The target is a DUF2283 domain-containing protein.

Target sequence: MTTTKDARIDYDYKNDILYLYTDEKVKDSLQIENFVIDFSQNNKIVAVEVLDASMILSELSQANITKDALSKIESATMSIYQGKELIYILLVIRLSINQESIDLRIPVPAPANVSVVA

Starting minibinder: MKKKKIILDEKDGIIAEIEEYEDGYYSFKTTLPQKDKKGKPIYLIVTANFYKDKDGNYYYISFEIKKEEIN

Predicted structure:
């Protein structure tokens, strides 16, 4: 079942980290490349963190996504499929570039059963 | 080999295909419509590969994105 949530946005300009989250408390995390997927106690996905965000989002979107643009994100959603064996998160980030709004679609696939590292 | 289709976004008609292989390997493939900075429509073809061990732990193996232009 796919669930779509509006995400709250926090961009750490100094460290270039984009945090998309909900109000639920984080218990565990899984990092895959530049994505950190955060889980609640009930193993529900509650946040996604993007490391080196301006670089990675530019690469994935084929656009020049600056840190200034990430500081001014208009809105973001997370569409989360959490099946028995696989997780897929589709991030839709609405940015304002040159006074025009664009939507970036960023895929974050992950394994479904997240063990705390080591 | 089994195939399963998952609807990721009904509004945009985005679906994913999950292929299950022997020995715990799985493949997840999605085609995402996107626009580049110039507004030109493109497709991002995303493939992710995973492994499930016998203890039920899932591992990420690889993630590939290809860009395709729409004529």

All structures and binding changes described here are computer predictions, not laboratory measurements.

## Trial 1: Position 12

The binder swap p.Asp12Glu leaves predicted binding about the same. Asp12, in a loop, forms a salt bridge with the target's Arg105. Glutamate keeps the negative charge on a longer side chain, yet only grazes that arginine. The bridge seems dispensable here, and the starting sequence remains the working design.

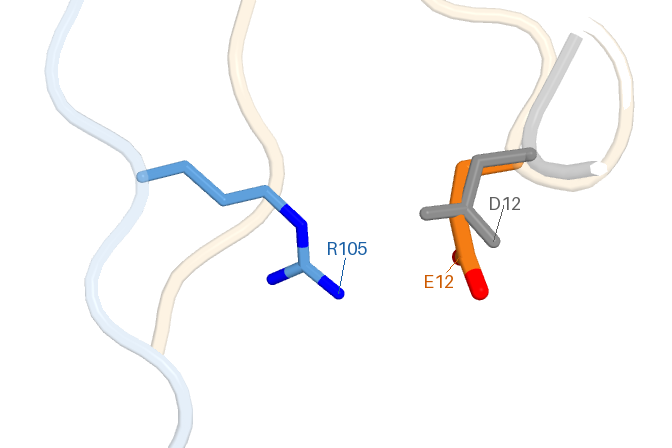
The p.Asp12Glu swap beside Arg105, with the old side chain in gray, the new one in orange and the target in blue. Throughout, dashed lines are the polar contacts of just the one model drawn; the text follows the consensus of the predictions, so the two can differ.

## Trial 2: Position 28

With p.Phe28Leu, the modelled interaction hardly changes. Phe28, on the binder's third strand, rests against the target's Leu86 and Tyr88; the smaller leucine keeps only Leu86. Other contacts shift, including a new salt bridge from binder Lys4 to target Glu85, so gains may offset losses. The swap is not kept.

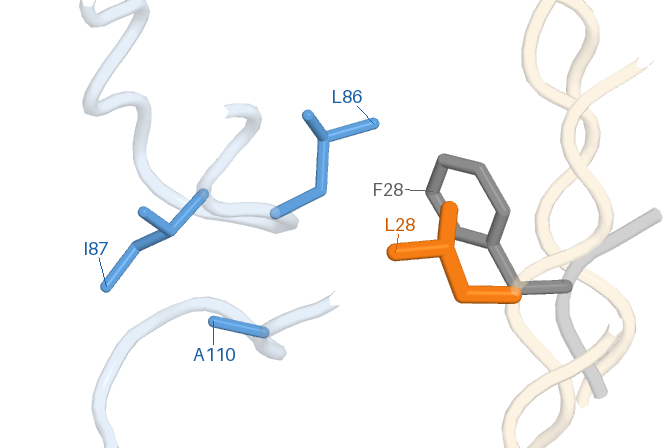
The p.Phe28Leu swap with target Leu86, Ile87 and Ala110, the old binder overlaid on the new pose.

## Trial 3: Position 6

After p.Ile6Trp, the binder is predicted to bind about as tightly as before. Ile6, on the first strand, packs against the target's Tyr81. The bulky tryptophan gives that up and merely brushes target Glu85, while binder Leu44 finds target Leu60. The larger ring brings no evident advantage, and Ile6 stays.

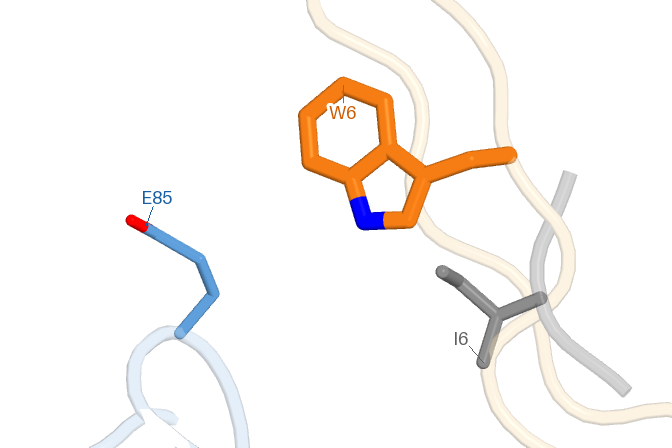
The p.Ile6Trp swap near target Glu85, with the old binder overlaid on the new pose.

## Trial 4: Position 52

The swap p.Lys52Asn has no clear effect on predicted binding. Lys52, on the fourth strand, only skims the target's Glu85, and asparagine makes no lasting contact. Binder Lys4 pairs with that glutamate instead. A charge so loosely engaged probably contributes little, and the working design is unchanged.

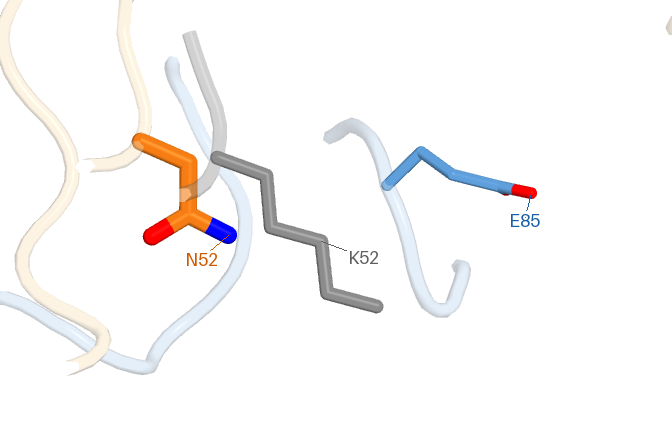
The p.Lys52Asn swap near target Glu85.

## Trial 5: Positions 14, 28, 30 and 34

Together, p.Ile14Leu, p.Phe28Leu, p.Thr30Ala and p.Gln34Lys leave the modelled interaction roughly level. Leu14 covers the target's Leu90, as isoleucine does. On the third strand, Leu28 trades target Tyr88 for Pro109, while Ala30 keeps threonine's contact with Tyr88 and adds target Pro107.

Lys34 loses glutamine's hydrogen bond to the backbone of target Arg105, but binder Asp9 gains a salt bridge with that residue. These changes may cancel out, and none is carried forward.

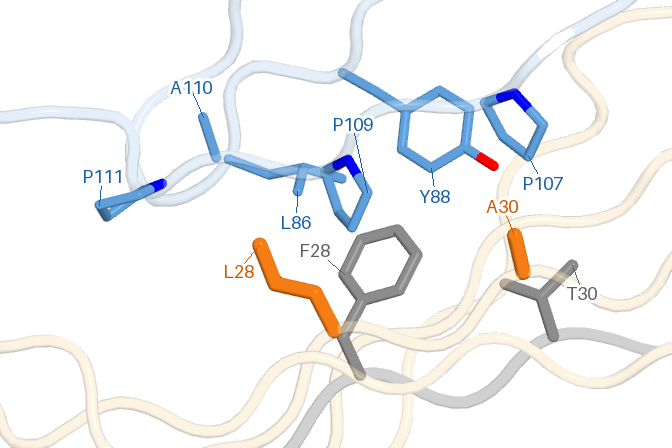
The p.Phe28Leu and p.Thr30Ala swaps with target Leu86, Tyr88, Pro107 and Pro109, the old binder overlaid on the new pose.

## Trial 6: Positions 12, 19, 30 and 34

A binder carrying p.Asp12Glu, p.Glu19Ile, p.Thr30Ser and p.Gln34Arg is predicted to bind more tightly. This time Glu12 both lies against the target's Arg105 and forms a salt bridge with it. Position 19, on the second strand, has no stable target contact before or after.

Where Thr30 simply packs against target Tyr88, serine hydrogen-bonds to it and also touches target Pro107. Arg34 preserves glutamine's bond to the Arg105 backbone and reaches a target helix, bonding to the backbone of Leu60 and lying along Ser61 and Gln62. The added hydrogen bonds may help, but no single swap can take the credit. All four enter the working design.

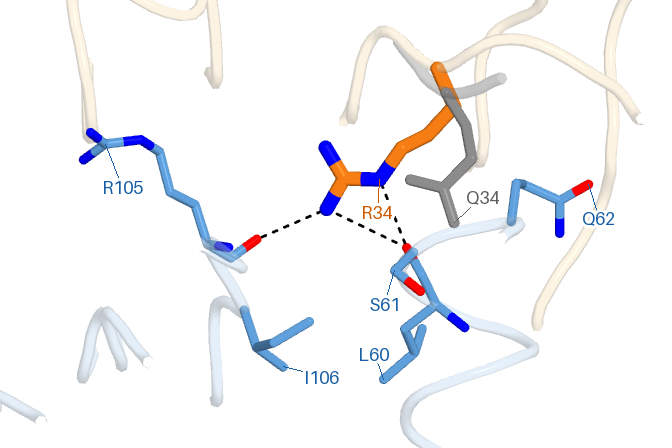
The p.Gln34Arg swap with target Leu60, Ser61, Gln62 and Arg105, the old binder overlaid on the new pose.

## Trial 7: Position 60

The modelled interaction gets weaker with p.Tyr60Val. The binder's Tyr60, on the fifth strand, packs against target Ile32 and Glu33 and hydrogen-bonds to the glutamate. The valine variant cannot be placed reliably, so its contacts are unknown. Valine has neither the broad ring nor the hydroxyl, and either loss could matter. Tyrosine stays.

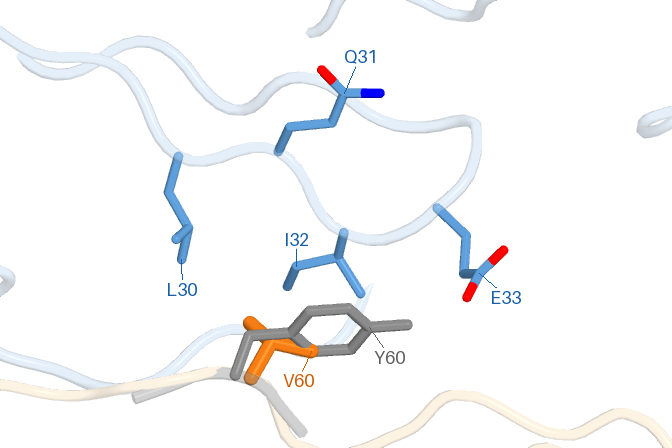
The p.Tyr60Val swap near target Gln31, Ile32 and Glu33.

## Trial 8: Position 8

Predicted binding holds steady with p.Leu8Lys. Leu8, on the first strand, packs against the target's Tyr81 and Tyr88 and makes a backbone hydrogen bond with Tyr81. Lysine sustains none of this. Binder Ile7 moves onto Tyr88 and binder Lys11 onto target Arg105, which may compensate. The swap is set aside.

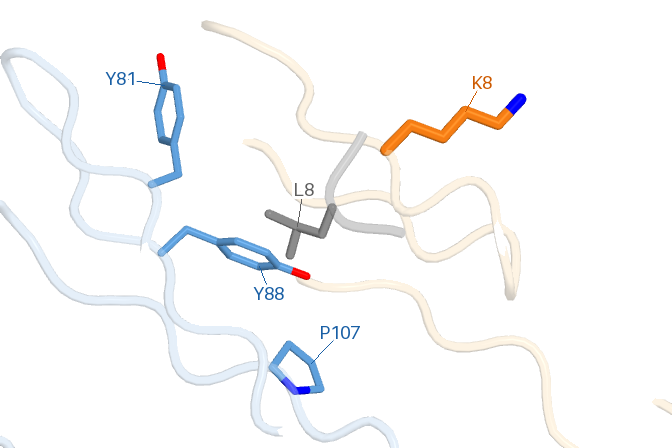
The p.Leu8Lys swap with target Tyr81, Tyr88 and Pro107.

## Trial 9: Position 8 again

With p.Leu8Ile, the binder is predicted to bind much more tightly. Isoleucine packs against the same target residues as leucine, Tyr81 and Tyr88, without the backbone hydrogen bond. Around it, binder Ile6 gains target Leu86, binder Ile14 gains Tyr88, and binder Lys4 forms a salt bridge with target Glu85, though some contacts with target Arg105 disappear.

Hydrophobicity alone cannot explain this, since leucine and lysine fare alike. Isoleucine branches close to the backbone and suits strands well, so it may seat this edge of the binder better. Ile8 joins the working design.

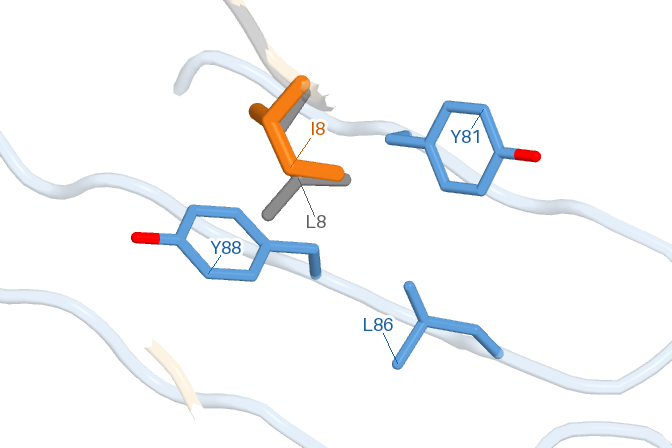
The p.Leu8Ile swap with target Tyr81, Leu86 and Tyr88, the old binder overlaid on the new pose.

## Trial 10: Position 67

The swap p.Lys67Phe makes the modelled interaction stronger. Lys67, on the fifth strand, hydrogen-bonds to the backbone of target Glu59 and leans on target Gln62. Phenylalanine loses the bond, keeps Gln62 and adds packing against target Leu60. Binder Arg34 also gains hydrogen bonds to Gln62 and the backbone of target Ser61. Covering the helix's leucine with a nonpolar ring is plausibly worth more than the lost bond, and Phe67 is carried forward.

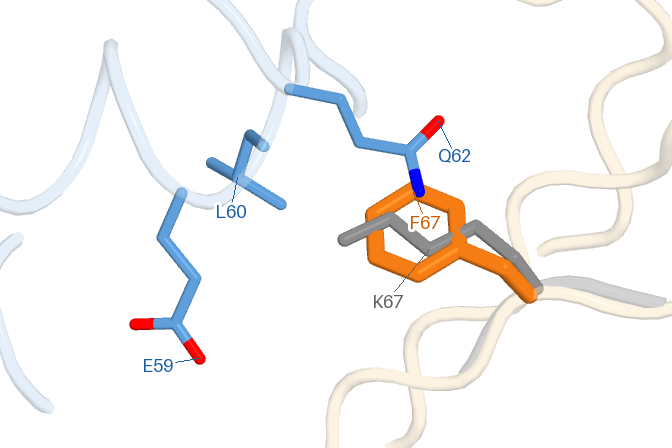
The p.Lys67Phe swap with target Glu59, Leu60 and Gln62.

## Trial 11: Position 30

Once p.Ser30Ala is introduced, the binder is predicted to bind more weakly. Ser30 hydrogen-bonds to the target's Tyr88 and fits against that ring, Pro107 and Pro109. Alanine lacks the hydroxyl, and loses both the bond and the Pro107 contact.

That bond probably matters in this design. Alanine's tolerance in trial 5 is compatible with this, since there it comes with other swaps and replaces a threonine that makes no such bond. Ser30 stays.

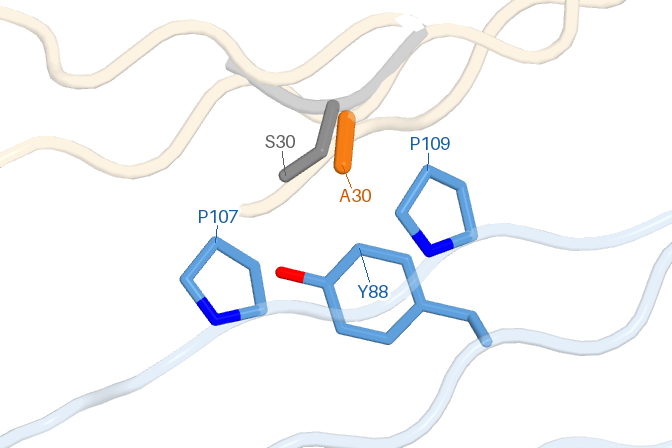
The p.Ser30Ala swap with target Tyr88, Pro107 and Pro109.

## Trial 12: Position 63

Little happens to predicted binding with p.Phe63Tyr. Phe63, on the fifth strand, sits against the target's Ile32, Glu33 and Phe35. Tyrosine keeps the last two and finds no hydrogen-bond partner on the target. Either ring seems adequate, and the working design retains phenylalanine.

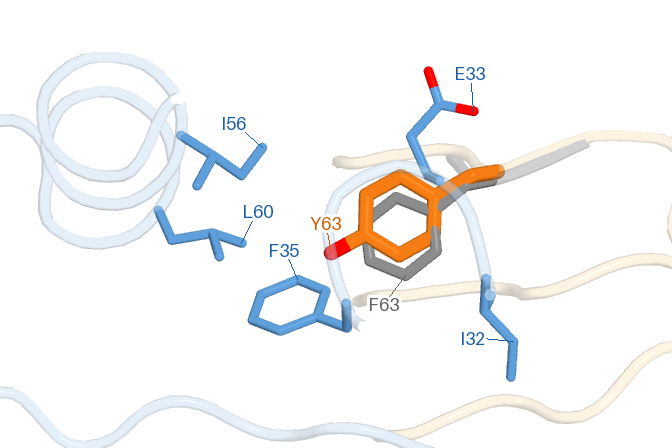
The p.Phe63Tyr swap with target Ile32, Glu33 and Phe35.

## Trial 13: Positions 8, 33, 42 and 44

Combining p.Ile8Gln, p.Pro33Ser, p.Ile42Leu and p.Leu44Ala makes the modelled interaction much weaker. Beforehand, Ile8 covers target Tyr81 and Tyr88, and Leu44, on the fourth strand, spans target Leu60 and Pro107. Binder Pro33 and Ile42 make only glancing contact, with target Arg105 and Gln62 respectively.

No dependable pose emerges for the variant. Making position 8 polar while shortening position 44 could undermine the packing, but the effects cannot be separated. The set is dropped.

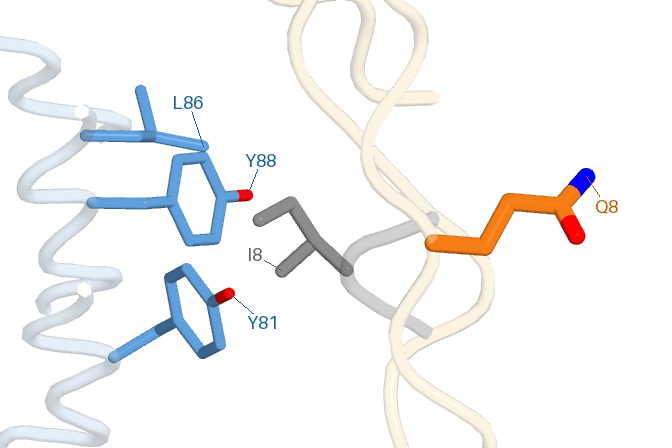
The p.Ile8Gln swap near target Tyr81, Leu86 and Tyr88.

## Trial 14: Positions 6, 32, 34 and 63

The binder is predicted to bind far more weakly with p.Ile6Phe, p.Leu32Ala, p.Arg34Ser and p.Phe63Tyr. Phe6 keeps target Leu86 but loses Tyr81. On the third strand, Ala32 gives up leucine's packing against target Arg105 and Pro107, and Ser34 loses arginine's bonds to target Leu60, Ser61 and Gln62. Binder Ser30 also loses its bond to target Tyr88.

Tyr63 keeps phenylalanine's contacts and adds a hydrogen bond to the Pro107 backbone. Since that swap is neutral alone, suspicion falls on the others, particularly the two shortened side chains. None is kept.

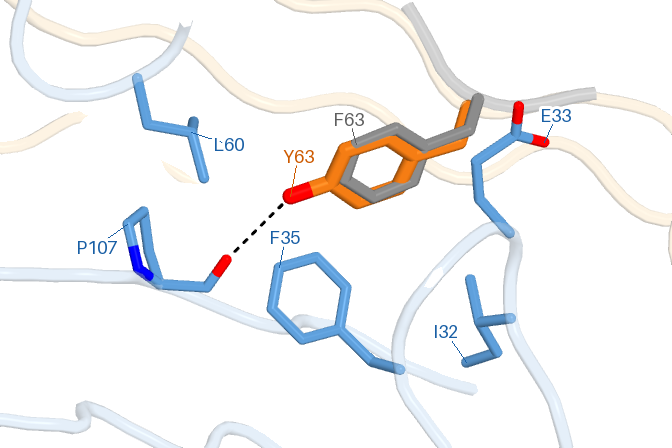
The p.Phe63Tyr swap with target Ile32, Glu33, Phe35 and Pro107.

## Trial 15: Position 34

Reverting with p.Arg34Gln leaves the modelled interaction essentially unchanged. Arginine's hydrogen bonds to target Leu60, Ser61 and Gln62 give way to faint contact with target Leu60 and Arg105, while binder Leu32 picks up target Leu90. Those bonds therefore look dispensable, which cautions against attributing trial 6 or trial 14 to position 34 alone. The working design keeps Arg34.

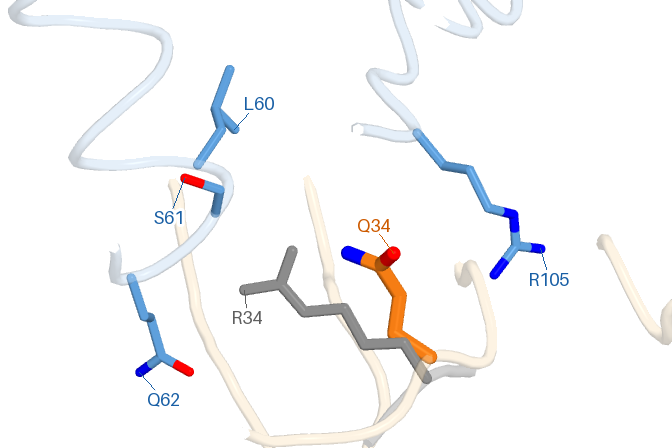
The p.Arg34Gln swap with target Leu60, Ser61, Gln62 and Arg105.

## Trial 16: Positions 4, 12, 34 and 44

With p.Lys4Ala, p.Glu12Lys, p.Arg34Trp and p.Leu44Tyr, the modelled interaction gets far weaker. The variant's placement is too uncertain to read contacts from. Ala4 cannot make lysine's salt bridge to target Glu85, and Lys12 puts a positive charge where glutamate pairs with target Arg105. Trp34 and Tyr44 bring large rings to positions that contact target Leu60. Repulsion and crowding are both possible causes, and the swaps are discarded.

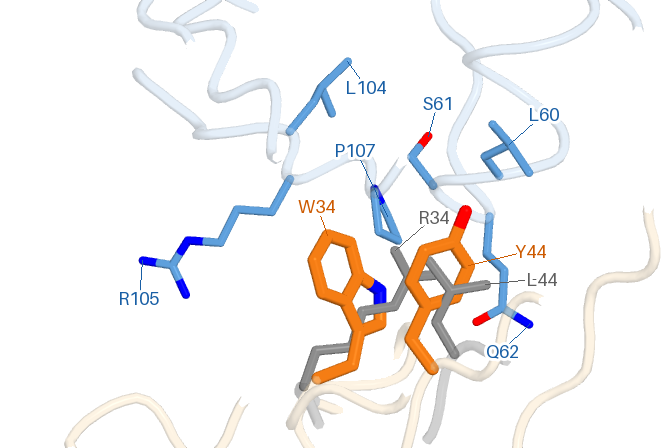
The p.Arg34Trp and p.Leu44Tyr swaps near target Leu60, Gln62, Arg105 and Pro107.

## The final design and what the target wants

The best design overall comes from trial 10 and carries p.Leu8Ile, p.Asp12Glu, p.Glu19Ile, p.Thr30Ser, p.Gln34Arg and p.Lys67Phe. It is predicted to bind much more tightly than the starting binder, with a confidently modelled interface.

Final sequence: MKKKKIIIDEKEGIIAEIIEYEDGYYSFKSTLPRKDKKGKPIYLIVTANFYKDKDGNYYYISFEIKFEEIN

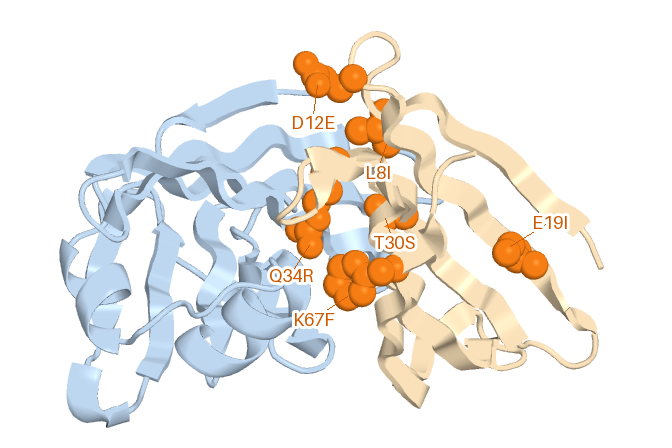
The final complex, with the target in pale blue, the binder in pale orange and side chains that differ from the start as orange spheres.

The predictions favor a largely nonpolar sheet with a few well-placed polar groups. Over the target's Tyr81, Leu86 and Tyr88, they prefer isoleucine at binder position 8, flanked by Ile6 and Ile14, and a small hydroxyl-bearing Ser30 to bond with Tyr88. Binder Phe28, Leu32, Leu44, Val46 and Phe50 cover the target's proline-rich stretch from Pro107 to Pro111.

On the fifth strand, the predictions favor aromatic side chains: Tyr60 against target Ile32 and Glu33, either phenylalanine or tyrosine at 63 against target Phe35, and Phe67 against target Leu60. Binder Lys4 and Glu12 complement target Glu85 and Arg105, although neither is shown to be essential, and position 34 accepts glutamine as well as arginine.

The clearest swaps to avoid are valine at binder position 60 and alanine in place of Ser30. Shrinking Leu32 or Leu44, putting glutamine at 8, reversing the charge at 12 and placing large rings at 34 and 44 also look risky, though each is predicted to weaken binding only as part of a larger set of swaps.